User: Which surface of this TRASH domain-containing protein from the DPANN group does the antibody Fv cover?

Target: MGLFGLLKEKCVYCREPIEKEKEINAEIKIPGYVGVFKKNFCSQEHINAYKSEVSTVKKTSGGGCCG

Starting Fv: VH: QVQLPESGPRLVKPSETLSLTCSVSGESDSNSFNWYTWIRQHPGKGLEWIGNINEEGSTAYSPSLKTRLTISIDTSKNQFYLRLNSATAADTAVYYCARNSASFRRGGSLEGVKSVWGQGTTVTVSS VL: DIVMTQSPLSLPVTPGEPASISCRSSQSLQDSNGNNLLDWYLQKPGQSPQLLIYLASNRASGVPDRFSGSGSGTYFTLKISRVEAEDVGVYYCMQRFSAPLTFGQGTKVEIK

Backbone model:
Amino acid sequence: MGLFGLLKEKCVYCREPIEKEKEINAEIKIPGYVGVFKKNFCSQEHINAYKSEVSTVKKTSGGGCCG
Amino acid sequence: QVQLPESGPRLVKPSETLSLTCSVSGESDSNSFNWYTWIRQHPGKGLEWIGNINEEGSTAYSPSLKTRLTISIDTSKNQFYLRLNSATAADTAVYYCARNSASFRRGGSLEGVKSVWGQGTTVTVSS
Amino acid sequence: DIVMTQSPLSLPVTPGEPASISCRSSQSLQDSNGNNLLDWYLQKPGQSPQLLIYLASNRASGVPDRFSGSGSGTYFTLKISRVEAEDVGVYYCMQRFSAPLTFGQGTKVEIK
């Protein structure tokens, strides 16, 4: 296996490495922060879910898991 | 571990360019959104937002400064920059840089917001 | 531009006393998803500003629980349940709803 194929971006929604051929970008707007952010995803389904979640910026309570 | 030593001339002549550098140590987390901010404080006054840039180079500028203002980033050096052309006495202020990070959990819920600031540098625009 | 108005502008306190600072905006800071896009900062004497509260009511990391924020729309409040000597300085609200981001005039909290 070549080392060049092992450096994969991670999907910001699911946190899994993305196959290079499947990498897609989306512009993400975080409420209250001026400007847009370009982030990498593994699917349009994850883009849509992430945009829905981040549009309501709430701090979760409790002793959450790893990031 | 954000270290925000700014560098640049502390005395600037009218009509010249005000240039500052902010050095940011530490690495961004792929699960977070990072932006870098310039704010200034005129003598005896409150805080004024100048603009921000994110780690990918996207910018937003104060409309009143936009025609003279450039904010840029060099991720290979962990630095971001302020350039304000055609300086006047009205640009005399303490200039602060800051790194803001919003971290999100798997699935997109907000984990928290962190903010780290520089110590500030005084820039005087005078002949 | 959204104008942010703080009250009071000067707030002398006795240590151990509660303190309350209000911030009004010239338009609603609540977005269509219900987020209140307002932060509170403290600038202690001779120091840089530091974030206390984000999104109206969330304490930033490391901020003591005696600080709390509340409010929505156009009216917001920062409360300190028991003021300590280290809490002196100038408190600012700031809106993140639209550019330019704007601060209130500041509230100077000092020990009387």

Expert: It covers the loop from Pro31 to Val36 and its flanking strands, the loop around Arg15, and a helix and its tail from Tyr50 to Lys59. All structures and binding outcomes here are computed predictions, not measurements. Antibody residues carry H: or L: and are numbered sequentially along each chain; target residues have no prefix.

User: In CDR-L3, L:Arg96 hydrogen-bonds to the Gly32 backbone and lies against Gly32 and Tyr33. What does L:R96D do?

Expert: The calculation disfavors it, and no reliable pose emerges. Aspartate is shorter and cannot donate a hydrogen bond, which probably costs the backbone contact.

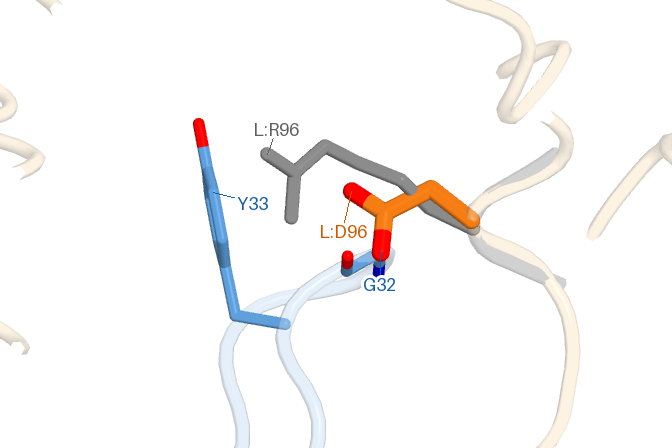
L:R96D laid onto the starting pose near Gly32 and Tyr33, with the old side chain gray, the new one orange and target residues blue. Throughout, dashed lines are the polar contacts of just the one model drawn; the description keeps to bonds found in a majority of the models.

User: H:Arg106 in CDR-H3 touches Cys14, bonds to its backbone and forms a salt bridge with Glu16. How about H:R106F?

Expert: The calculation is indifferent, so the starting design remains the incumbent, the best so far. Phenylalanine rests on Tyr13 and the pose shifts, shedding some contacts with Ser55 and Val57. The arginine's polar bonds appear replaceable.

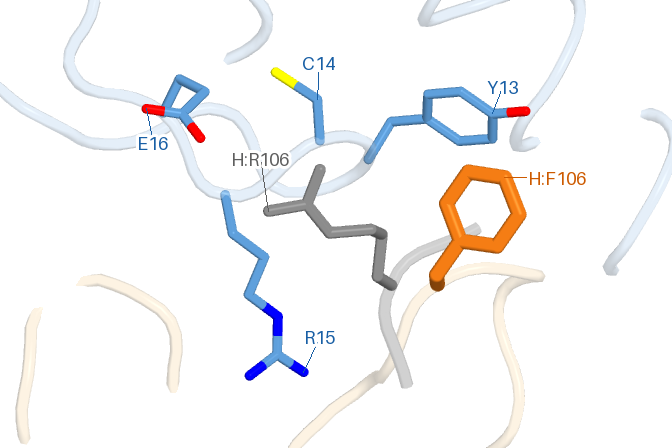
H:R106F beside Tyr13, Cys14, Arg15 and Glu16.

User: H:Phe104 contacts Ile30 and Val54, its backbone bonding to Arg15, while L:Leu37 covers Pro31 and Gly32. What about H:F104Y with L:L37E?

Expert: This variant is disfavored and has no dependable pose. Both replacements bring polar groups to nonpolar contacts, a plausible cost, though their effects cannot be separated.

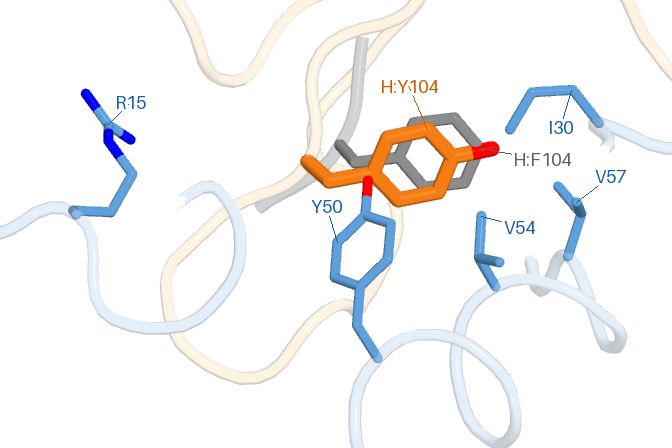
H:F104Y among Arg15, Ile30, Tyr50, Val54 and Val57.

User: H:Asn54 in CDR-H2 bonds to the Val36 backbone and touches Phe37; H:Ser109 only grazes Thr60. Suppose H:N54M and H:S109N come together?

Expert: The calculation strongly disfavors the pair and cannot place it confidently. Methionine lacks the amide that bonds to the backbone, but H:S109N may contribute too.

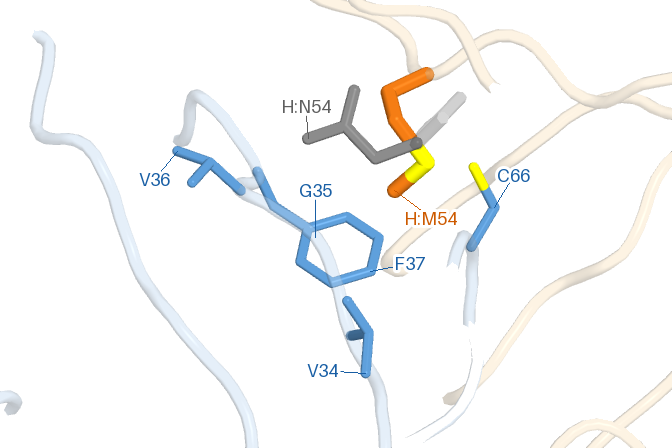
H:N54M near Val34, Gly35, Val36 and Phe37.

User: And H:N54K alone, replacing that same link to Val36?

Expert: It is disfavored, again with an uncertain pose. Lysine can donate hydrogen bonds, but is probably too long to reproduce asparagine's geometry.

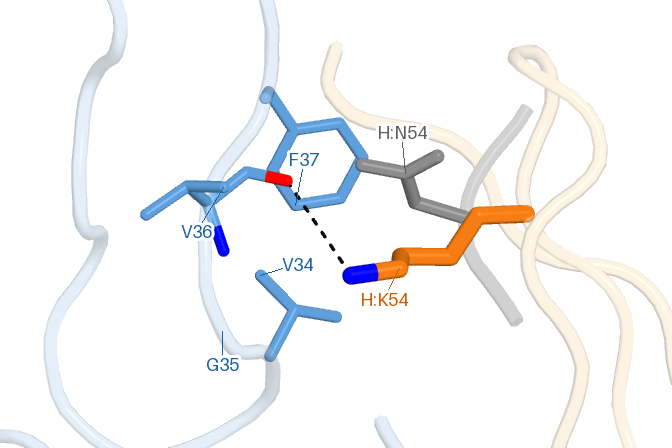
H:N54K against the stretch from Val34 to Phe37.

User: H:Gly108 brushes Tyr50, Glu53 and Val54. What follows from H:G108S?

Expert: The prediction stays about level. Serine skims Glu53 and Lys58, and the pose moves: H:Arg106 trades its bonds to Cys14 and Glu16 for contact with Tyr13, and H:Gly107 loses its backbone bond to Tyr13. This part of CDR-H3 seems adaptable.

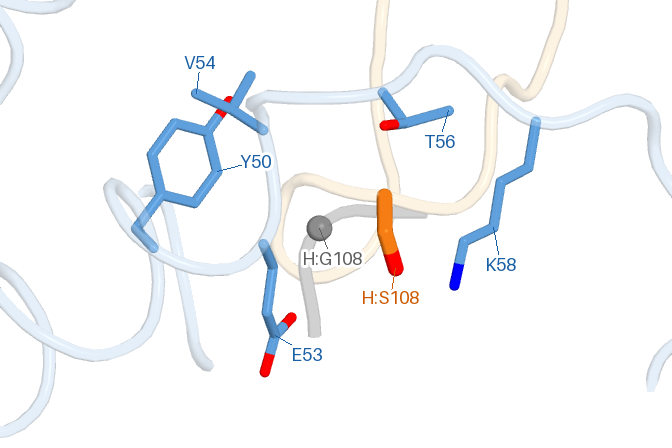
H:G108S with Tyr50, Glu53, Val54 and Lys58.

User: In CDR-H1, the backbone of H:Ser32 bonds to Lys39. How does H:S32E fare?

Expert: It is neither favored nor disfavored. Glutamate keeps the bond, which belongs to the main chain and so presumably depends little on the side chain.

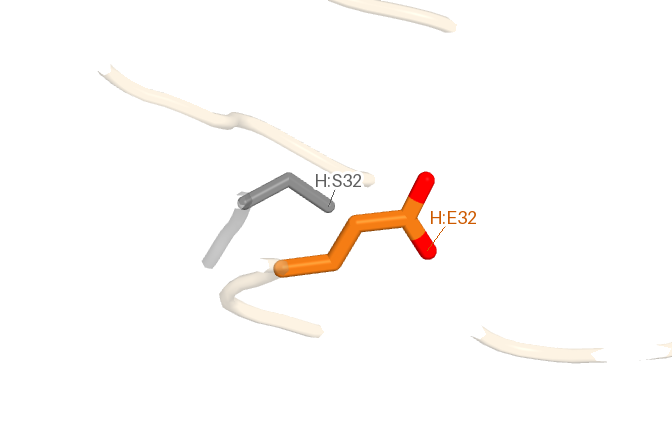
H:S32E, with no target residue close enough to be drawn.

User: H:Glu56 hydrogen-bonds to the Lys38 backbone. What happens with H:E56D?

Expert: The calculation disfavors it, leaving the pose unresolved. The charge is unchanged, so losing one methylene of reach is the likely cause.

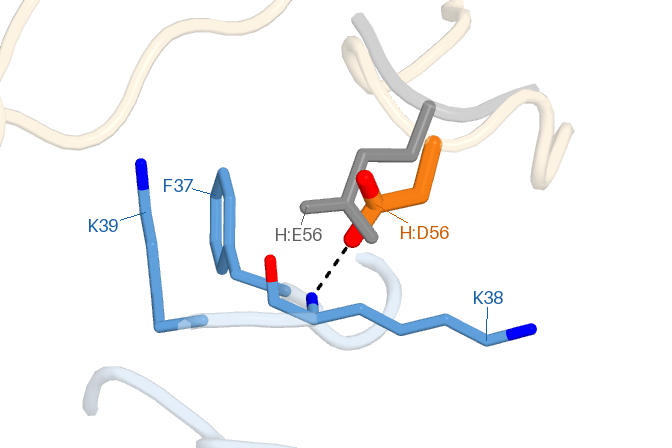
H:E56D near Phe37, Lys38 and Lys39.

User: L:Asn33 in CDR-L1 bonds to the Ser55 backbone and touches Ser55 and Thr56. And L:N33Y?

Expert: That is disfavored, with no trustworthy pose. A bulky ring probably cannot make the compact amide's bond at the helix end. The starting design is still the incumbent.

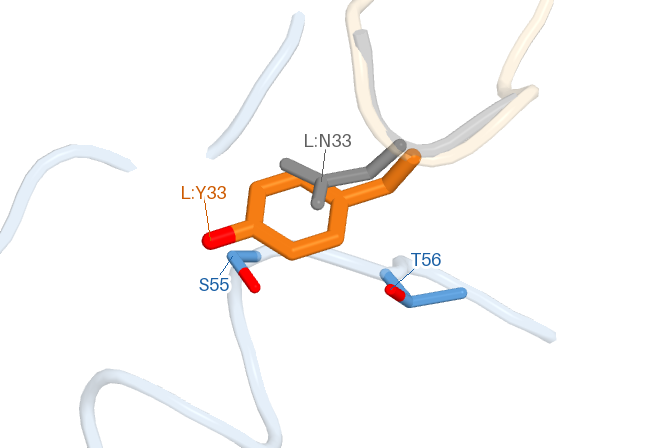
L:N33Y laid onto the starting pose beside Ser55 and Thr56.

User: H:Ser30 makes only glancing contact with Val12. What does H:S30I bring?

Expert: It is favored by the calculation and becomes the incumbent. Isoleucine settles against Lys10, and H:Phe104 gains contact with Val57, although H:Glu55 loses its salt bridge to Lys39. Added nonpolar contact, perhaps along the lysine's hydrocarbon stem, seems to outweigh that loss.

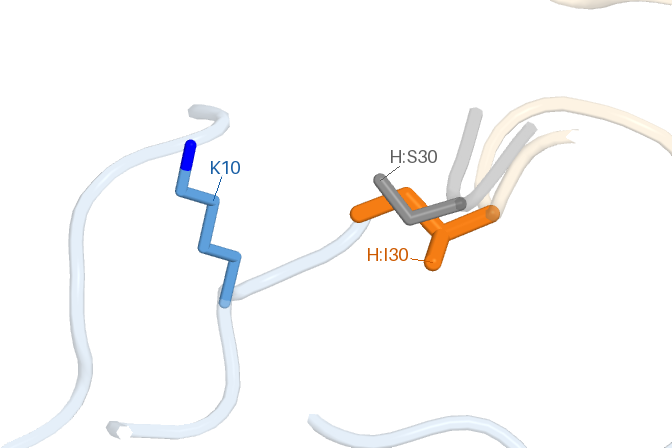
H:S30I next to Lys10.

User: H:Arg105 scarcely reaches Arg15. What of H:R105G on this incumbent?

Expert: The calculation sees little difference, and it is not kept. Glycine lightly touches Val12 and Arg15, suggesting that the long side chain contributes little.

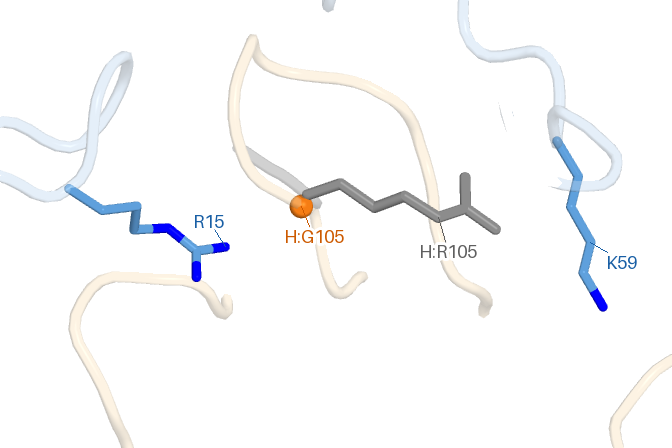
H:R105G with Arg15 and Lys59.

User: In the incumbent, H:Asn52 rests on Val34 and H:Glu56 on Phe37. How do H:N52S and H:E56K do together?

Expert: They are heavily disfavored, and the pose is uncertain. Serine may lose the valine contact, and lysine brings positive charge near Lys38 and Lys39. Either or both could be responsible.

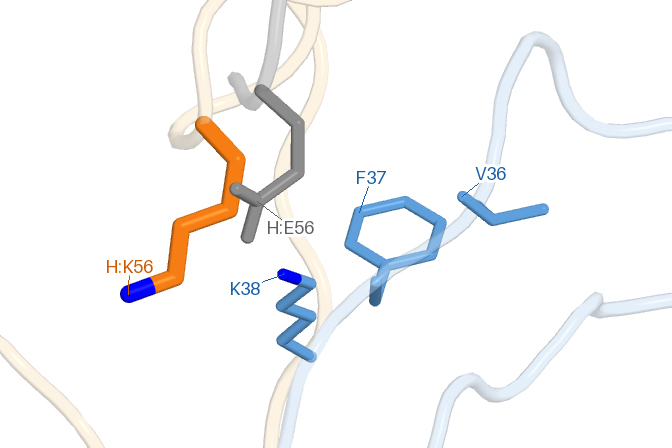
H:E56K beside Val36, Phe37 and Lys38.

User: H:Arg106 now touches Arg15 as well as Cys14, keeping its bonds to Cys14 and Glu16. What about H:R106A?

Expert: It comes out roughly even, so the incumbent stands. Alanine retains contact with Arg15, and the H:Arg105 backbone gains a bond to that residue. As with phenylalanine, the salt bridge looks dispensable.

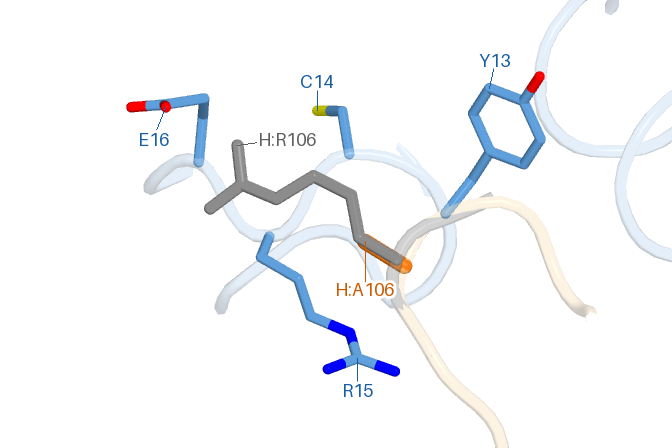
H:R106A alongside Tyr13, Cys14, Arg15 and Glu16.

User: H:Asn54 here bonds to the backbones of both Val34 and Val36 and touches Phe37. What does H:N54W give?

Expert: A variant strongly disfavored by the calculation, without a convincing pose. Methionine, lysine and tryptophan are all larger than asparagine and lack its amide, suggesting that this site needs a small hydrogen-bonding group.

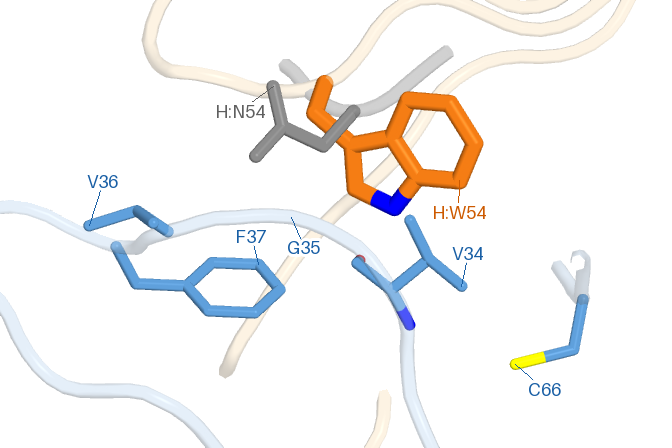
H:N54W near Val34, Gly35, Val36 and Phe37.

User: H:Ser101 has no stable target contact, and H:Arg106 engages Cys14, Arg15 and Glu16. What if H:S101E accompanies H:R106A?

Expert: The calculation favors this variant, and both replacements enter the incumbent. Alanine touches Arg15 and the H:Arg105 backbone bond reappears, while glutamate finds no steady partner. Since H:R106A alone is neutral, the gain seems to need H:S101E, by itself or in combination. The contacts do not explain it; a more negative loop might suit this lysine-rich target.

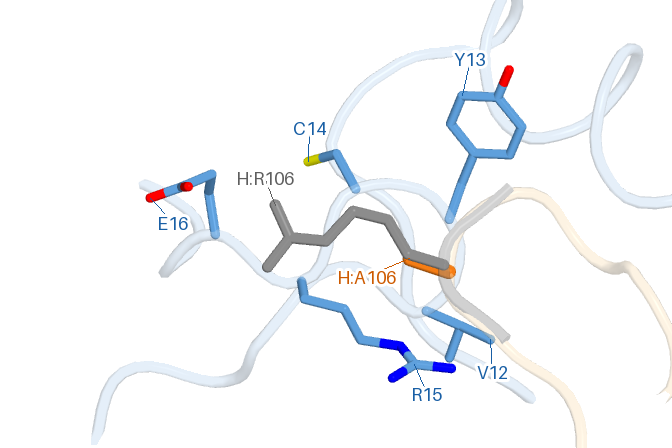
H:R106A with the loop from Val12 to Glu16.

User: H:Trp35 lies against the target's Ile30, Tyr33, Val34 and Phe37, and bonds to the Val34 backbone. What is the result of H:W35E?

Expert: It is favored and becomes the incumbent. Glutamate keeps Tyr33, Val34 and the backbone bond. H:Asn54 gains contact with Val34 and H:Ala102 with Tyr33, while framework residue L:Tyr54 bonds to the Pro31 backbone. The contacts of H:Phe104 with Val57, L:Asn35 with Thr56 and L:Arg96 with Tyr33 disappear. Removing the large ring may let the target's loop seat differently between the chains.

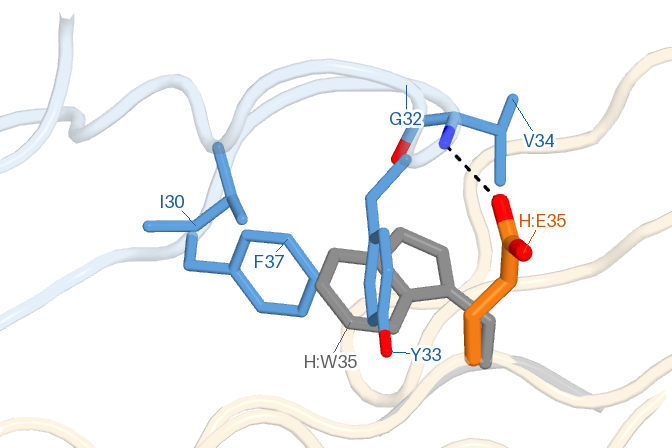
H:W35E among the target's Ile30, Gly32, Tyr33, Val34 and Phe37.

User: Which design is best overall?

Expert: The one carrying H:S30I, H:W35E, H:S101E and H:R106A. The calculation favors it over the start by a large margin and models its interface confidently.

Final Fv: VH: QVQLPESGPRLVKPSETLSLTCSVSGESDINSFNEYTWIRQHPGKGLEWIGNINEEGSTAYSPSLKTRLTISIDTSKNQFYLRLNSATAADTAVYYCARNEASFRAGGSLEGVKSVWGQGTTVTVSS VL: DIVMTQSPLSLPVTPGEPASISCRSSQSLQDSNGNNLLDWYLQKPGQSPQLLIYLASNRASGVPDRFSGSGSGTYFTLKISRVEAEDVGVYYCMQRFSAPLTFGQGTKVEIK

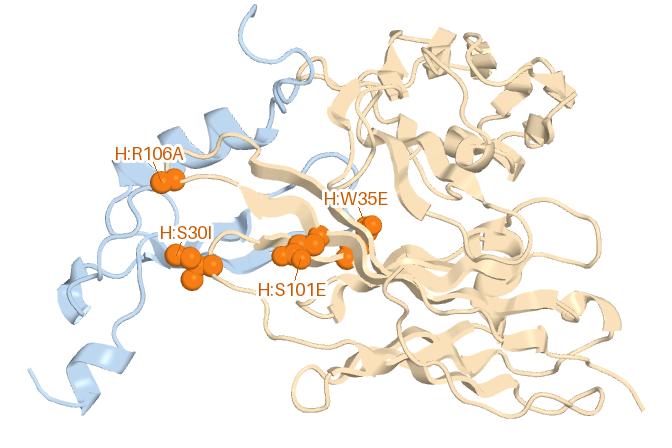
The whole final complex, with the target pale blue, the binder pale orange and side chains that differ from the start as orange spheres.

User: So what does this target want from a binder?

Expert: The predictions favor side chains sized to meet its exposed backbone: H:Asn54 at Val34 and Val36, H:Glu56 at Lys38, L:Arg96 at Gly32 and L:Asn33 at Ser55. Nonpolar contact comes from H:Ile30 on Lys10, H:Phe104 on the target's Ile30 and Val54, L:Leu37 on Pro31 and Gly32, and the untested H:Phe33 on the patch around Phe37 and Tyr50.

They also favor glutamate over tryptophan at H:35, and glutamate at H:101 alongside alanine at H:106. Positions H:32, H:105, H:106 and H:108 tolerate the replacements tried. They argue against larger residues at H:54, a shorter acid at H:56, aspartate at L:96 and tyrosine at L:33. With less certainty, since these come only from paired replacements, they also argue against positive charge at H:56 and added polarity at H:104 or L:37.